# A nanobody on a MoaD/ThiS family protein: reading the interface edit by edit

The target is a bacterial MoaD/ThiS family protein, possibly one domain of a longer chain: MMARVEVQLPSVFTPIVAGRLAFALEAESLRAAWQALRRERPEVGLHLFDENGELRRHVLCFHNDRNSRWLQGGDAPLRDGDTLLFMQAVSGG

The starting nanobody, numbered sequentially along the chain shown: QVQLQESGGGLVQAGGSLRLSCAASGNVSSIYAMGWYRQAPGKEREFVAGILDGYTSYADSVKGRFTISRDNAKNTVYLQMNSLKPEDTAVYYCAAWLRLSLTRYWGQGTQVTVSS

Computed backbone of the complex, before any changes:
Amino acid sequence: MMARVEVQLPSVFTPIVAGRLAFALEAESLRAAWQALRRERPEVGLHLFDENGELRRHVLCFHNDRNSRWLQGGDAPLRDGDTLLFMQAVSGG
Amino acid sequence: QVQLQESGGGLVQAGGSLRLSCAASGNVSSIYAMGWYRQAPGKEREFVAGILDGYTSYADSVKGRFTISRDNAKNTVYLQMNSLKPEDTAVYYCAAWLRLSLTRYWGQGTQVTVSS
């Protein structure tokens, strides 16, 4: 079942998206949303995903308030109005 | 500071091929990704292809026809453009993204003109 969700990018993406850090996306599941991002926003996808379609080591994705890396099975169904928040972890002490 | 120099542009007939090169110099150790954009007259600059480690990404309009590759030892990215169409006519710009900021550095551009 396709859901309309809000994608939110971290501010470091401002130059790539001309300041449009939030946008709607339609997908059935979290993993399908990542694939749709790769198809529909290839410039954004370059900086979020690796060649296996996984998040890059320094990239986090929250489905609402839950870190995607903590999800059982690594996926979840989406509902209309859900938020996918991408964040970029920085290395440091 | 990073400098990018494109080469390989030119005039080619539809159906033909060109290979673009972009050599990076200066503080190249801070570059983590490179790519190509293009800008046709009267249009906005648009993403064509990018490469980061083993990941390649392409605009839909060029998938299957263009191939990006990178020689890290030479700090050079290439764009192999096959099956060229008049719609591919544009100034092609090399881009580099710096580690940690996603700030883009741009080359000077190289003209590609595809005649029918």

Every structure here is a computed model, and whether an edit helps or hurts binding is likewise a computed prediction that no experiment has checked.

## CDR1 and CDR2 over the target's helices

The first variant carries Tyr32 to Phe, Ile51 to Val and Leu100 to Phe. Predicted outcome: a large loss of affinity. The template, our best design so far, stays the starting nanobody. In it, Tyr32 in CDR1 packs against the target's His47 and hydrogen-bonds to it. Ile51 in CDR2 and Leu100 in CDR3 only graze Leu46 and Val12. The variant has no reliable modelled pose, so we have no new contacts to read. One plausible factor is that phenylalanine lacks the hydroxyl tyrosine can use for a hydrogen bond, but three edits moved together.

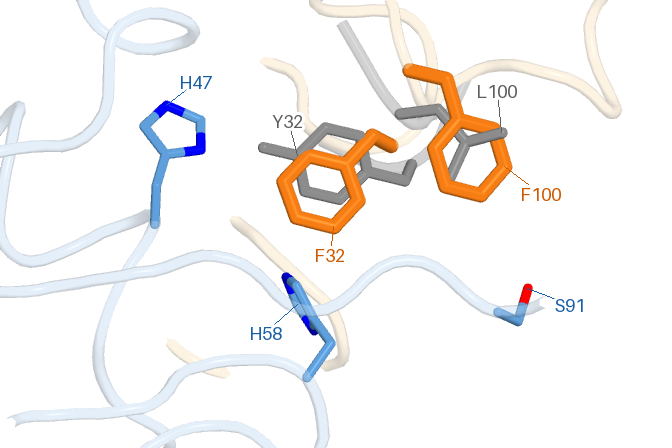
Tyr32 to Phe and Leu100 to Phe, laid onto the earlier design's pose, with the old side chains in gray, the new in orange, and target residues His47, His58 and Ser91 in blue. The close-ups each come from a single predicted structure, whose polar contacts are dashed; the text goes by what most predictions agree on, which may be fewer bonds.

Next, Tyr55 to Leu with Ser57 to Arg, both in CDR2. The pair is predicted to be strongly unfavorable for binding, and the template is unchanged. Tyr55 has a broad footprint: it hydrogen-bonds to the target's Arg38 and packs on Arg38, Gly45, Leu46, Phe49, Asp50 and Glu51. Ser57 hydrogen-bonds to the backbone of Pro42 and packs on Pro42 and Leu46. The model cannot place this variant dependably. Leucine has no polar group to replace tyrosine's hydroxyl, and arginine brings bulk and charge where a small residue sat. Either could contribute.

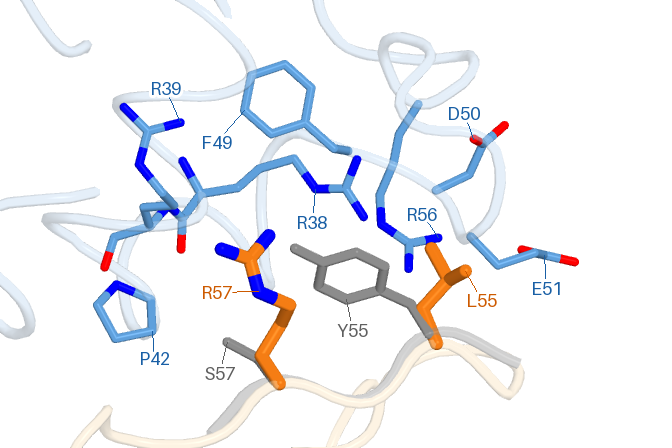
Tyr55 to Leu and Ser57 to Arg, laid onto the earlier design's pose, with target residues including Arg38, Pro42, Phe49, Glu51 and Arg56.

Against the target, Tyr32 to Phe together with Tyr58 to Val makes for a much worse binder, by prediction. We keep the template. Tyr32 is again the residue on His47, while Tyr58 in CDR2 has only a marginal touch on Pro42. Once more the modelled pose can't be trusted. The missing hydroxyl at position 32 remains a reasonable suspect, since this edit has now appeared in two poor variants. It had company both times, so the case stays open.

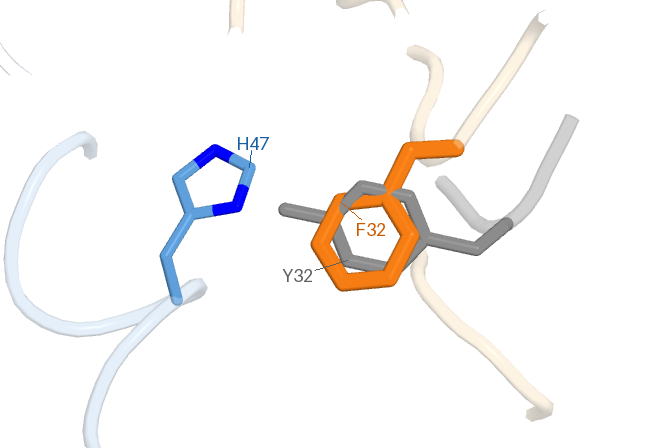
Tyr32 to Phe beside the target's His47.

## CDR2 and CDR3, from Glu51 to Pro15

The binder is changed by Gly50 to Trp in CDR2 and by Trp97 to Ser and Leu102 to Met in CDR3. What follows for binding is a large predicted impairment, so the template holds. Gly50 hardly meets Leu46. Trp97 packs on Leu46 and His47 and hydrogen-bonds to His47, and Leu102 packs on Val12, Phe13 and His47. No dependable pose emerges for the variant. Serine is far smaller than tryptophan and has no aromatic ring, which probably costs packing. The separate effects of the other two edits can't be read.

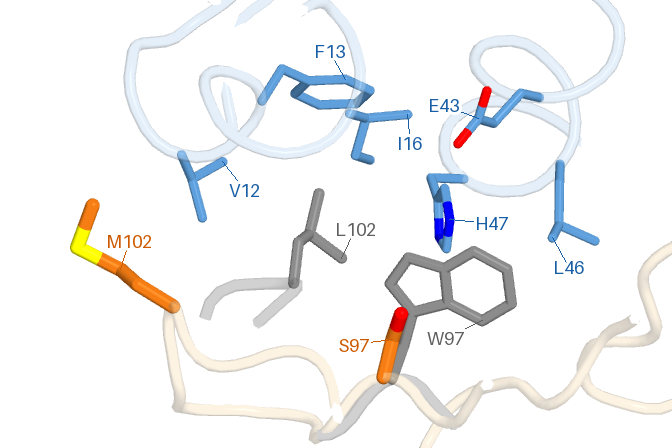
Trp97 to Ser and Leu102 to Met, laid onto the earlier design's pose, with target residues including Val12, Phe13, Leu46 and His47.

Now Gly54 to Ser in CDR2 and Thr103 to Glu in CDR3. Predicted outcome: a gain of affinity. This variant becomes the template. Gly54 had only a faint contact with the target's Glu51, and Ser54 now packs on it. Thr103 had no steady contact, and Glu103 packs on Pro15. Two other interactions disappear: the backbone hydrogen bond from Leu52 to Arg56, and the hydrogen bond from Trp97 to His47. The likely reading is that larger side chains at 54 and 103 add enough contact to outweigh those losses, though we can't divide the credit.

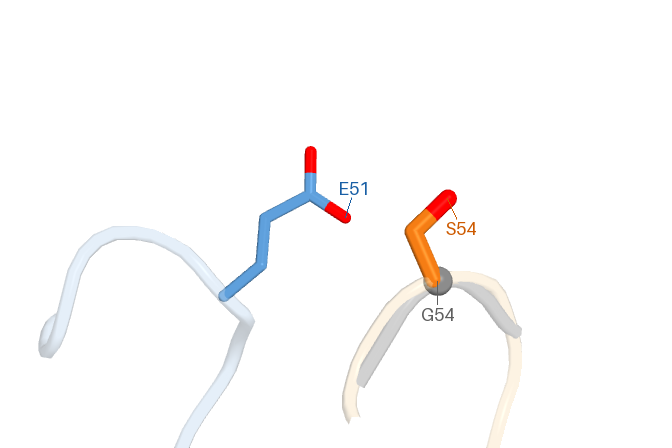
Gly54 to Ser beside the target's Glu51.

From that new template, Ser57 to Gly with Glu103 to Gly is predicted to be highly unfavorable for binding, and the variant is set aside. Before the edits, Ser57 hydrogen-bonds to the backbone of Pro42 and packs on Pro42 and Leu46, while Glu103 packs on Pro15. Afterwards the model gives no pose worth reading. Glycine has no side chain beyond a hydrogen, so both positions lose their means of making those contacts. That is a sensible inference for the pair, but not a verdict on either one.

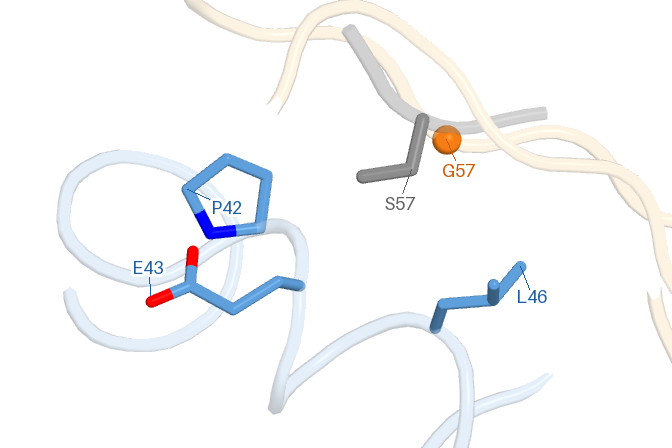
Ser57 to Gly, with the target's Pro42, Glu43 and Leu46.

Against the target, Ser54 to Ala plus Ser57 to Ala makes for a better binder, by prediction, and becomes the template. Ala54 keeps the packing on Glu51. Ala57 keeps its packing on Pro42 but gives up the hydrogen bond to that residue's backbone and the packing on Leu46. On paper, then, the listed contacts shrink while the prediction improves, and they don't explain why. What we can say is that the hydroxyl at 57 isn't essential in the model, and that a small nonpolar residue is tolerated at both sites.

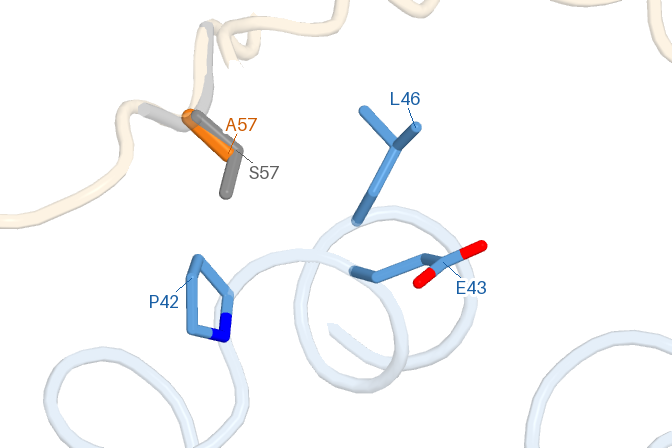
Ser57 to Ala, with the target's Pro42, Glu43 and Leu46.

## The CDR3 contacts and their CDR2 neighbors

The binder is changed by Ala33 to Phe in CDR1 and Arg104 to Tyr in CDR3. What follows for binding is predicted to be severe impairment, and the template carries on as before. Ala33 is only in light contact with His47. Arg104 does much more: it forms a salt bridge with the target's Glu43, hydrogen-bonds to the backbone of Pro15 and packs on Ile16. The variant yields no trustworthy pose. Tyrosine carries no positive charge to pair with Glu43, a probable cost, although the much larger residue at 33 may matter too.

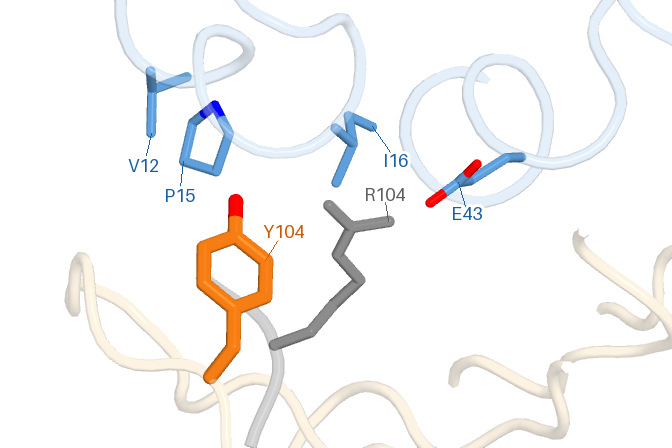
Arg104 to Tyr, laid onto the earlier design's pose, with the target's Val12, Pro15, Ile16 and Glu43.

Ala57 to Phe and Leu102 to Phe come next. Predicted outcome: a large loss of affinity; the template stands. Ala57 packs on Pro42, and Leu102 sits against Val12, Phe13, Ile16 and His47. With both edits in, the modelled complex is too uncertain to interpret. Phenylalanine is bulkier than either residue it replaces, so crowding is a fair guess at one site or both.

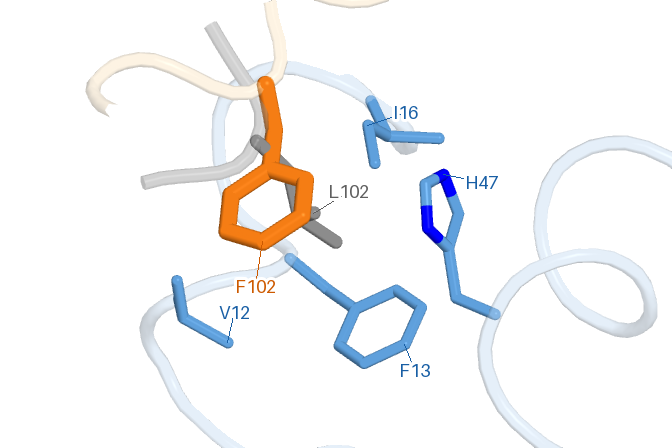
Leu102 to Phe, with the target's Val12, Phe13, Ile16 and His47.

Leu52 to Tyr and Ala57 to Trp, a CDR2 pair, are predicted to be very unfavorable for binding. Nothing carries forward. Leu52 packs on the target's Leu46 and Arg56, and Ala57 on Pro42. The model again fails to settle on a pose. Both edits swap a more compact residue for a large aromatic one, so excess size is the simplest inference, with no way to tell which site suffers more.

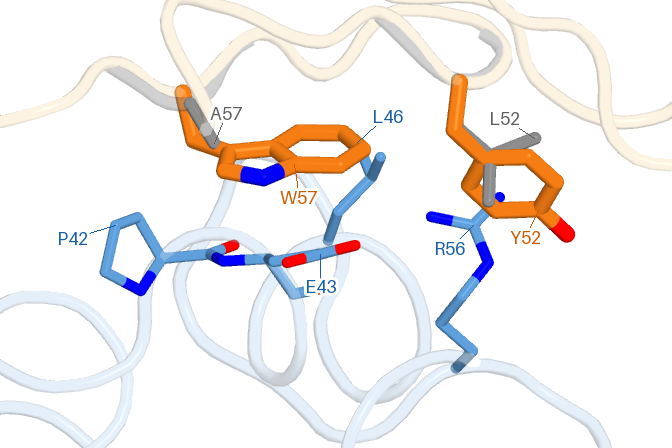
Leu52 to Tyr and Ala57 to Trp, laid onto the earlier design's pose, with the target's Pro42, Glu43, Leu46 and Arg56.

Against the target, Ala57 to Ser with Leu102 to Arg makes for a far worse binder, by prediction, and we return to the template. The first edit restores the serine of the starting design. The second puts a positive charge where Leu102 packs on Val12, Phe13, Ile16 and His47. No firm pose results. A charged side chain is a poor match for a largely nonpolar patch, so Arg102 is the likelier problem, but this variant doesn't test serine at 57 on its own.

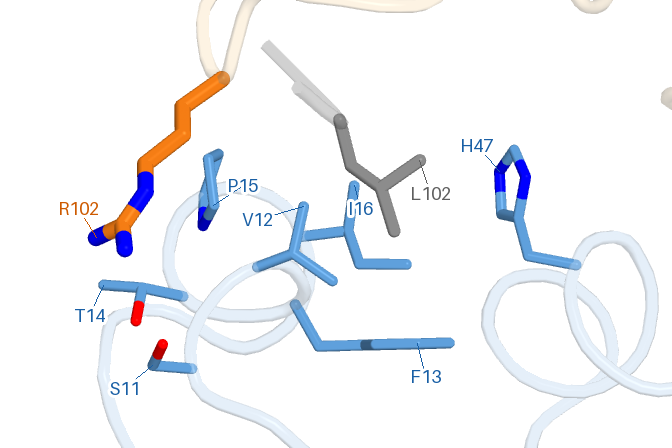
Leu102 to Arg, laid onto the earlier design's pose, with target residues including Val12, Phe13, Ile16 and His47.

The binder is changed by Leu52 to Phe, Ala57 to Phe and Glu103 to Asp. What follows for binding is a large predicted impairment, with the template kept. Leu52 packs on Leu46 and Arg56, Ala57 on Pro42, and Glu103 on Pro15. The model offers no confident arrangement of the variant. Bulk at 52 and 57 may again be too much. Aspartate keeps the negative charge of glutamate but is shorter, so reach toward Pro15 could also suffer.

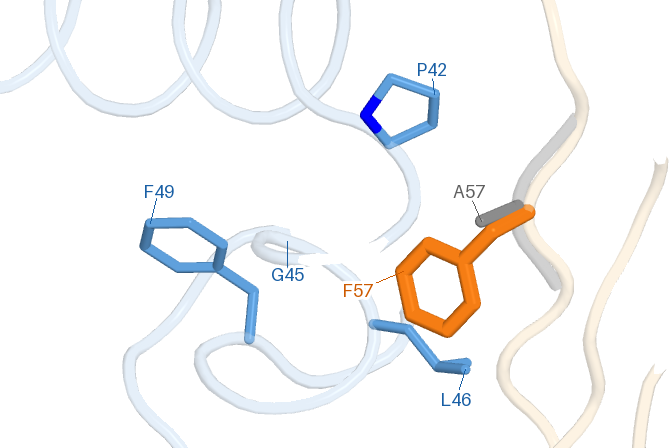
Ala57 to Phe, laid onto the earlier design's pose, with the target's Pro42, Gly45, Leu46 and Phe49.

## Trp97 and the residues around it

Here the edits are Trp97 to His and Arg104 to Ile. Predicted outcome: a large loss of affinity, and no change of template. This time there is a pose to read, and it has shifted. His97 hydrogen-bonds to the target's His47 and packs on it, but the packing on Leu46 is gone. Ile104 packs on Ile16 and His47, without the salt bridge to Glu43 or the hydrogen bond to Pro15's backbone. Tyr32 leaves His47 for Phe49's backbone and Arg56, Leu52 gains packing on Asp50, and Tyr37 loses its hydrogen bond to Glu43. Isoleucine's lack of charge accounts for the lost salt bridge and probably hurts.

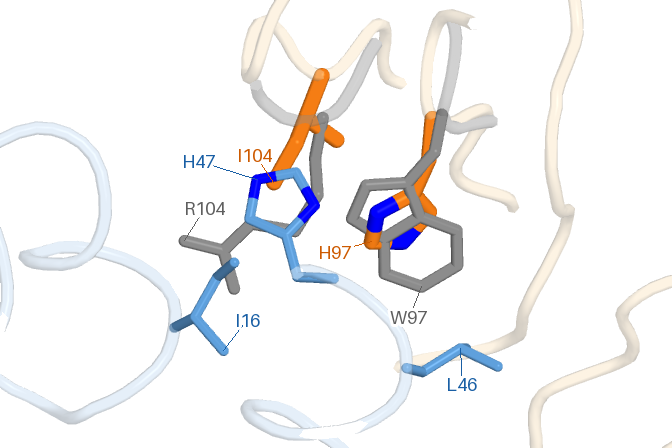
Trp97 to His and Arg104 to Ile, with the old binder laid onto the new pose, beside the target's Ile16, Leu46 and His47.

Trp97 to Asn with Glu103 to Tyr is predicted to be markedly unfavorable for binding, so the template survives. Asn97 hydrogen-bonds to His47 but no longer packs on Leu46 or His47. Tyr103 has no steady contact, where Glu103 packed on Pro15. Tyr32 also loses both its interactions with His47, and Tyr37 its hydrogen bond to Glu43. Asparagine is small and polar, so a hydrogen bond probably can't make up for tryptophan's lost packing surface.

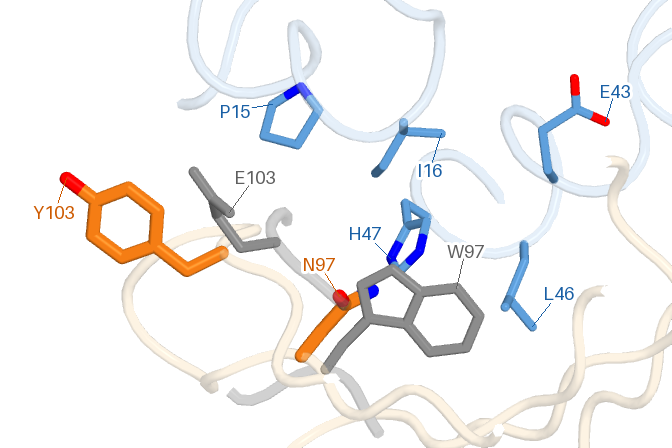
Trp97 to Asn and Glu103 to Tyr, with the target's Pro15, Ile16, Glu43, Leu46 and His47.

## CDR2 at Glu51 and Arg56

Against the target, Tyr55 to Thr, Ala59 to Val and Leu100 to Gly together make for a better binder, by prediction, and this variant becomes the template. Thr55 gives up Arg38, Gly45 and Phe49 but still packs on Leu46, Asp50 and Glu51. It gains hydrogen bonds to Glu51, to that residue's backbone and to Arg56. Position 59 barely meets Pro42 before and after, and position 100 has no steady contact either way. Ala57 gains packing on Leu46, while Trp97 loses it and Asp53 loses its salt bridge with Arg56. Threonine, unlike leucine, keeps a hydroxyl, which may help at 55, but the three edits were never separated.

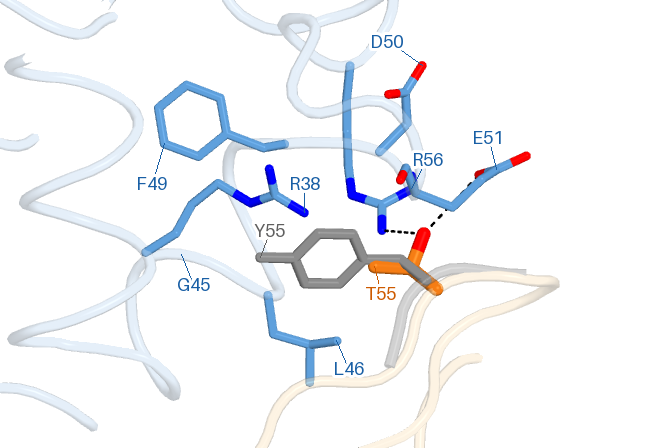
Tyr55 to Thr, with target residues including Arg38, Leu46, Asp50, Glu51 and Arg56.

The binder is changed by Leu52 to Trp, Ala57 to Val and Trp97 to His. What follows for binding is predicted to be heavy impairment, leaving the template in place. Leu52 packs on Leu46 and Arg56, Ala57 on Pro42 and Leu46, and Trp97 on His47. The variant has no pose we can rely on. Histidine offers less aromatic surface than tryptophan, and tryptophan at 52 is much larger than leucine; either might contribute.

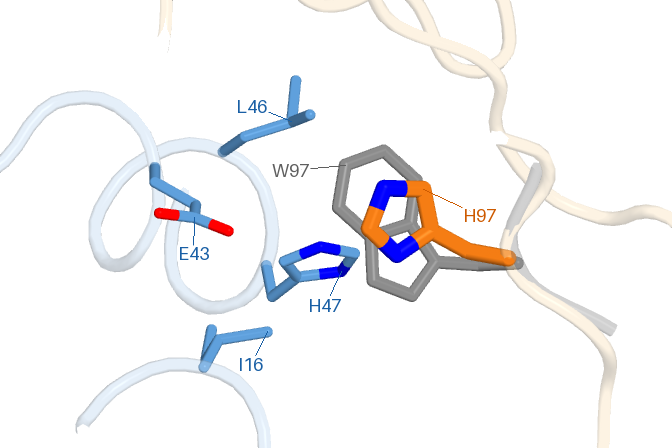
Trp97 to His, laid onto the earlier design's pose, with the target's Ile16, Glu43, Leu46 and His47.

## The whole interface

The overall best is the variant with Thr55, Val59 and Gly100, which also carries Ala54, Ala57 and Glu103 from earlier. It is predicted to bind far better than the starting nanobody, with a confidently modelled interface: QVQLQESGGGLVQAGGSLRLSCAASGNVSSIYAMGWYRQAPGKEREFVAGILDATTAYVDSVKGRFTISRDNAKNTVYLQMNSLKPEDTAVYYCAAWLRGSLERYWGQGTQVTVSS

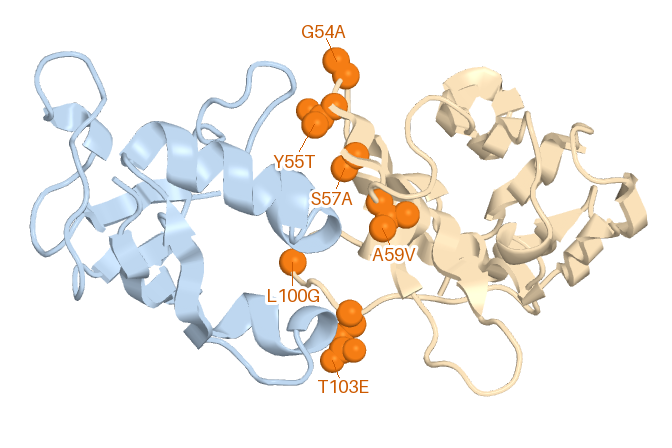
The whole final complex, target in pale blue and binder in pale orange, with side chains that differ from the start as orange spheres.

## What this target wants from a binder

The predictions favor a nonpolar CDR3 anchor at 102, where leucine meets Val12, Phe13, Ile16 and His47. Methionine, phenylalanine and arginine all appear in poor variants, always with other edits. Beside it, they favor arginine at 104, whose positive charge pairs with Glu43; both uncharged replacements fared badly, also in company. Glutamate at 103 reaches Pro15, and glycine, aspartate and tyrosine there never came out ahead.

Around His47, keep the aromatic residues: Tyr32, with its hydroxyl, and Trp97. Serine, asparagine and histidine at 97 all sit in much worse variants, even when a hydrogen bond to His47 is modelled. Tyr37 and Phe47, which meet Glu43 and Pro42, were never edited, so their importance is inferred from contacts alone.

In CDR2, the predictions favor leucine at 52 and small residues at 54 and 57. Alanine does well at both, while bulky residues at 57, and aromatic ones at 52, are best avoided. Glycine at 57 also looks risky. At 55, a compact side chain that can hydrogen-bond to Glu51 and Arg56 looks promising, whereas leucine does not. Most of these lessons come from edits made together, so treat them as leanings to test one position at a time.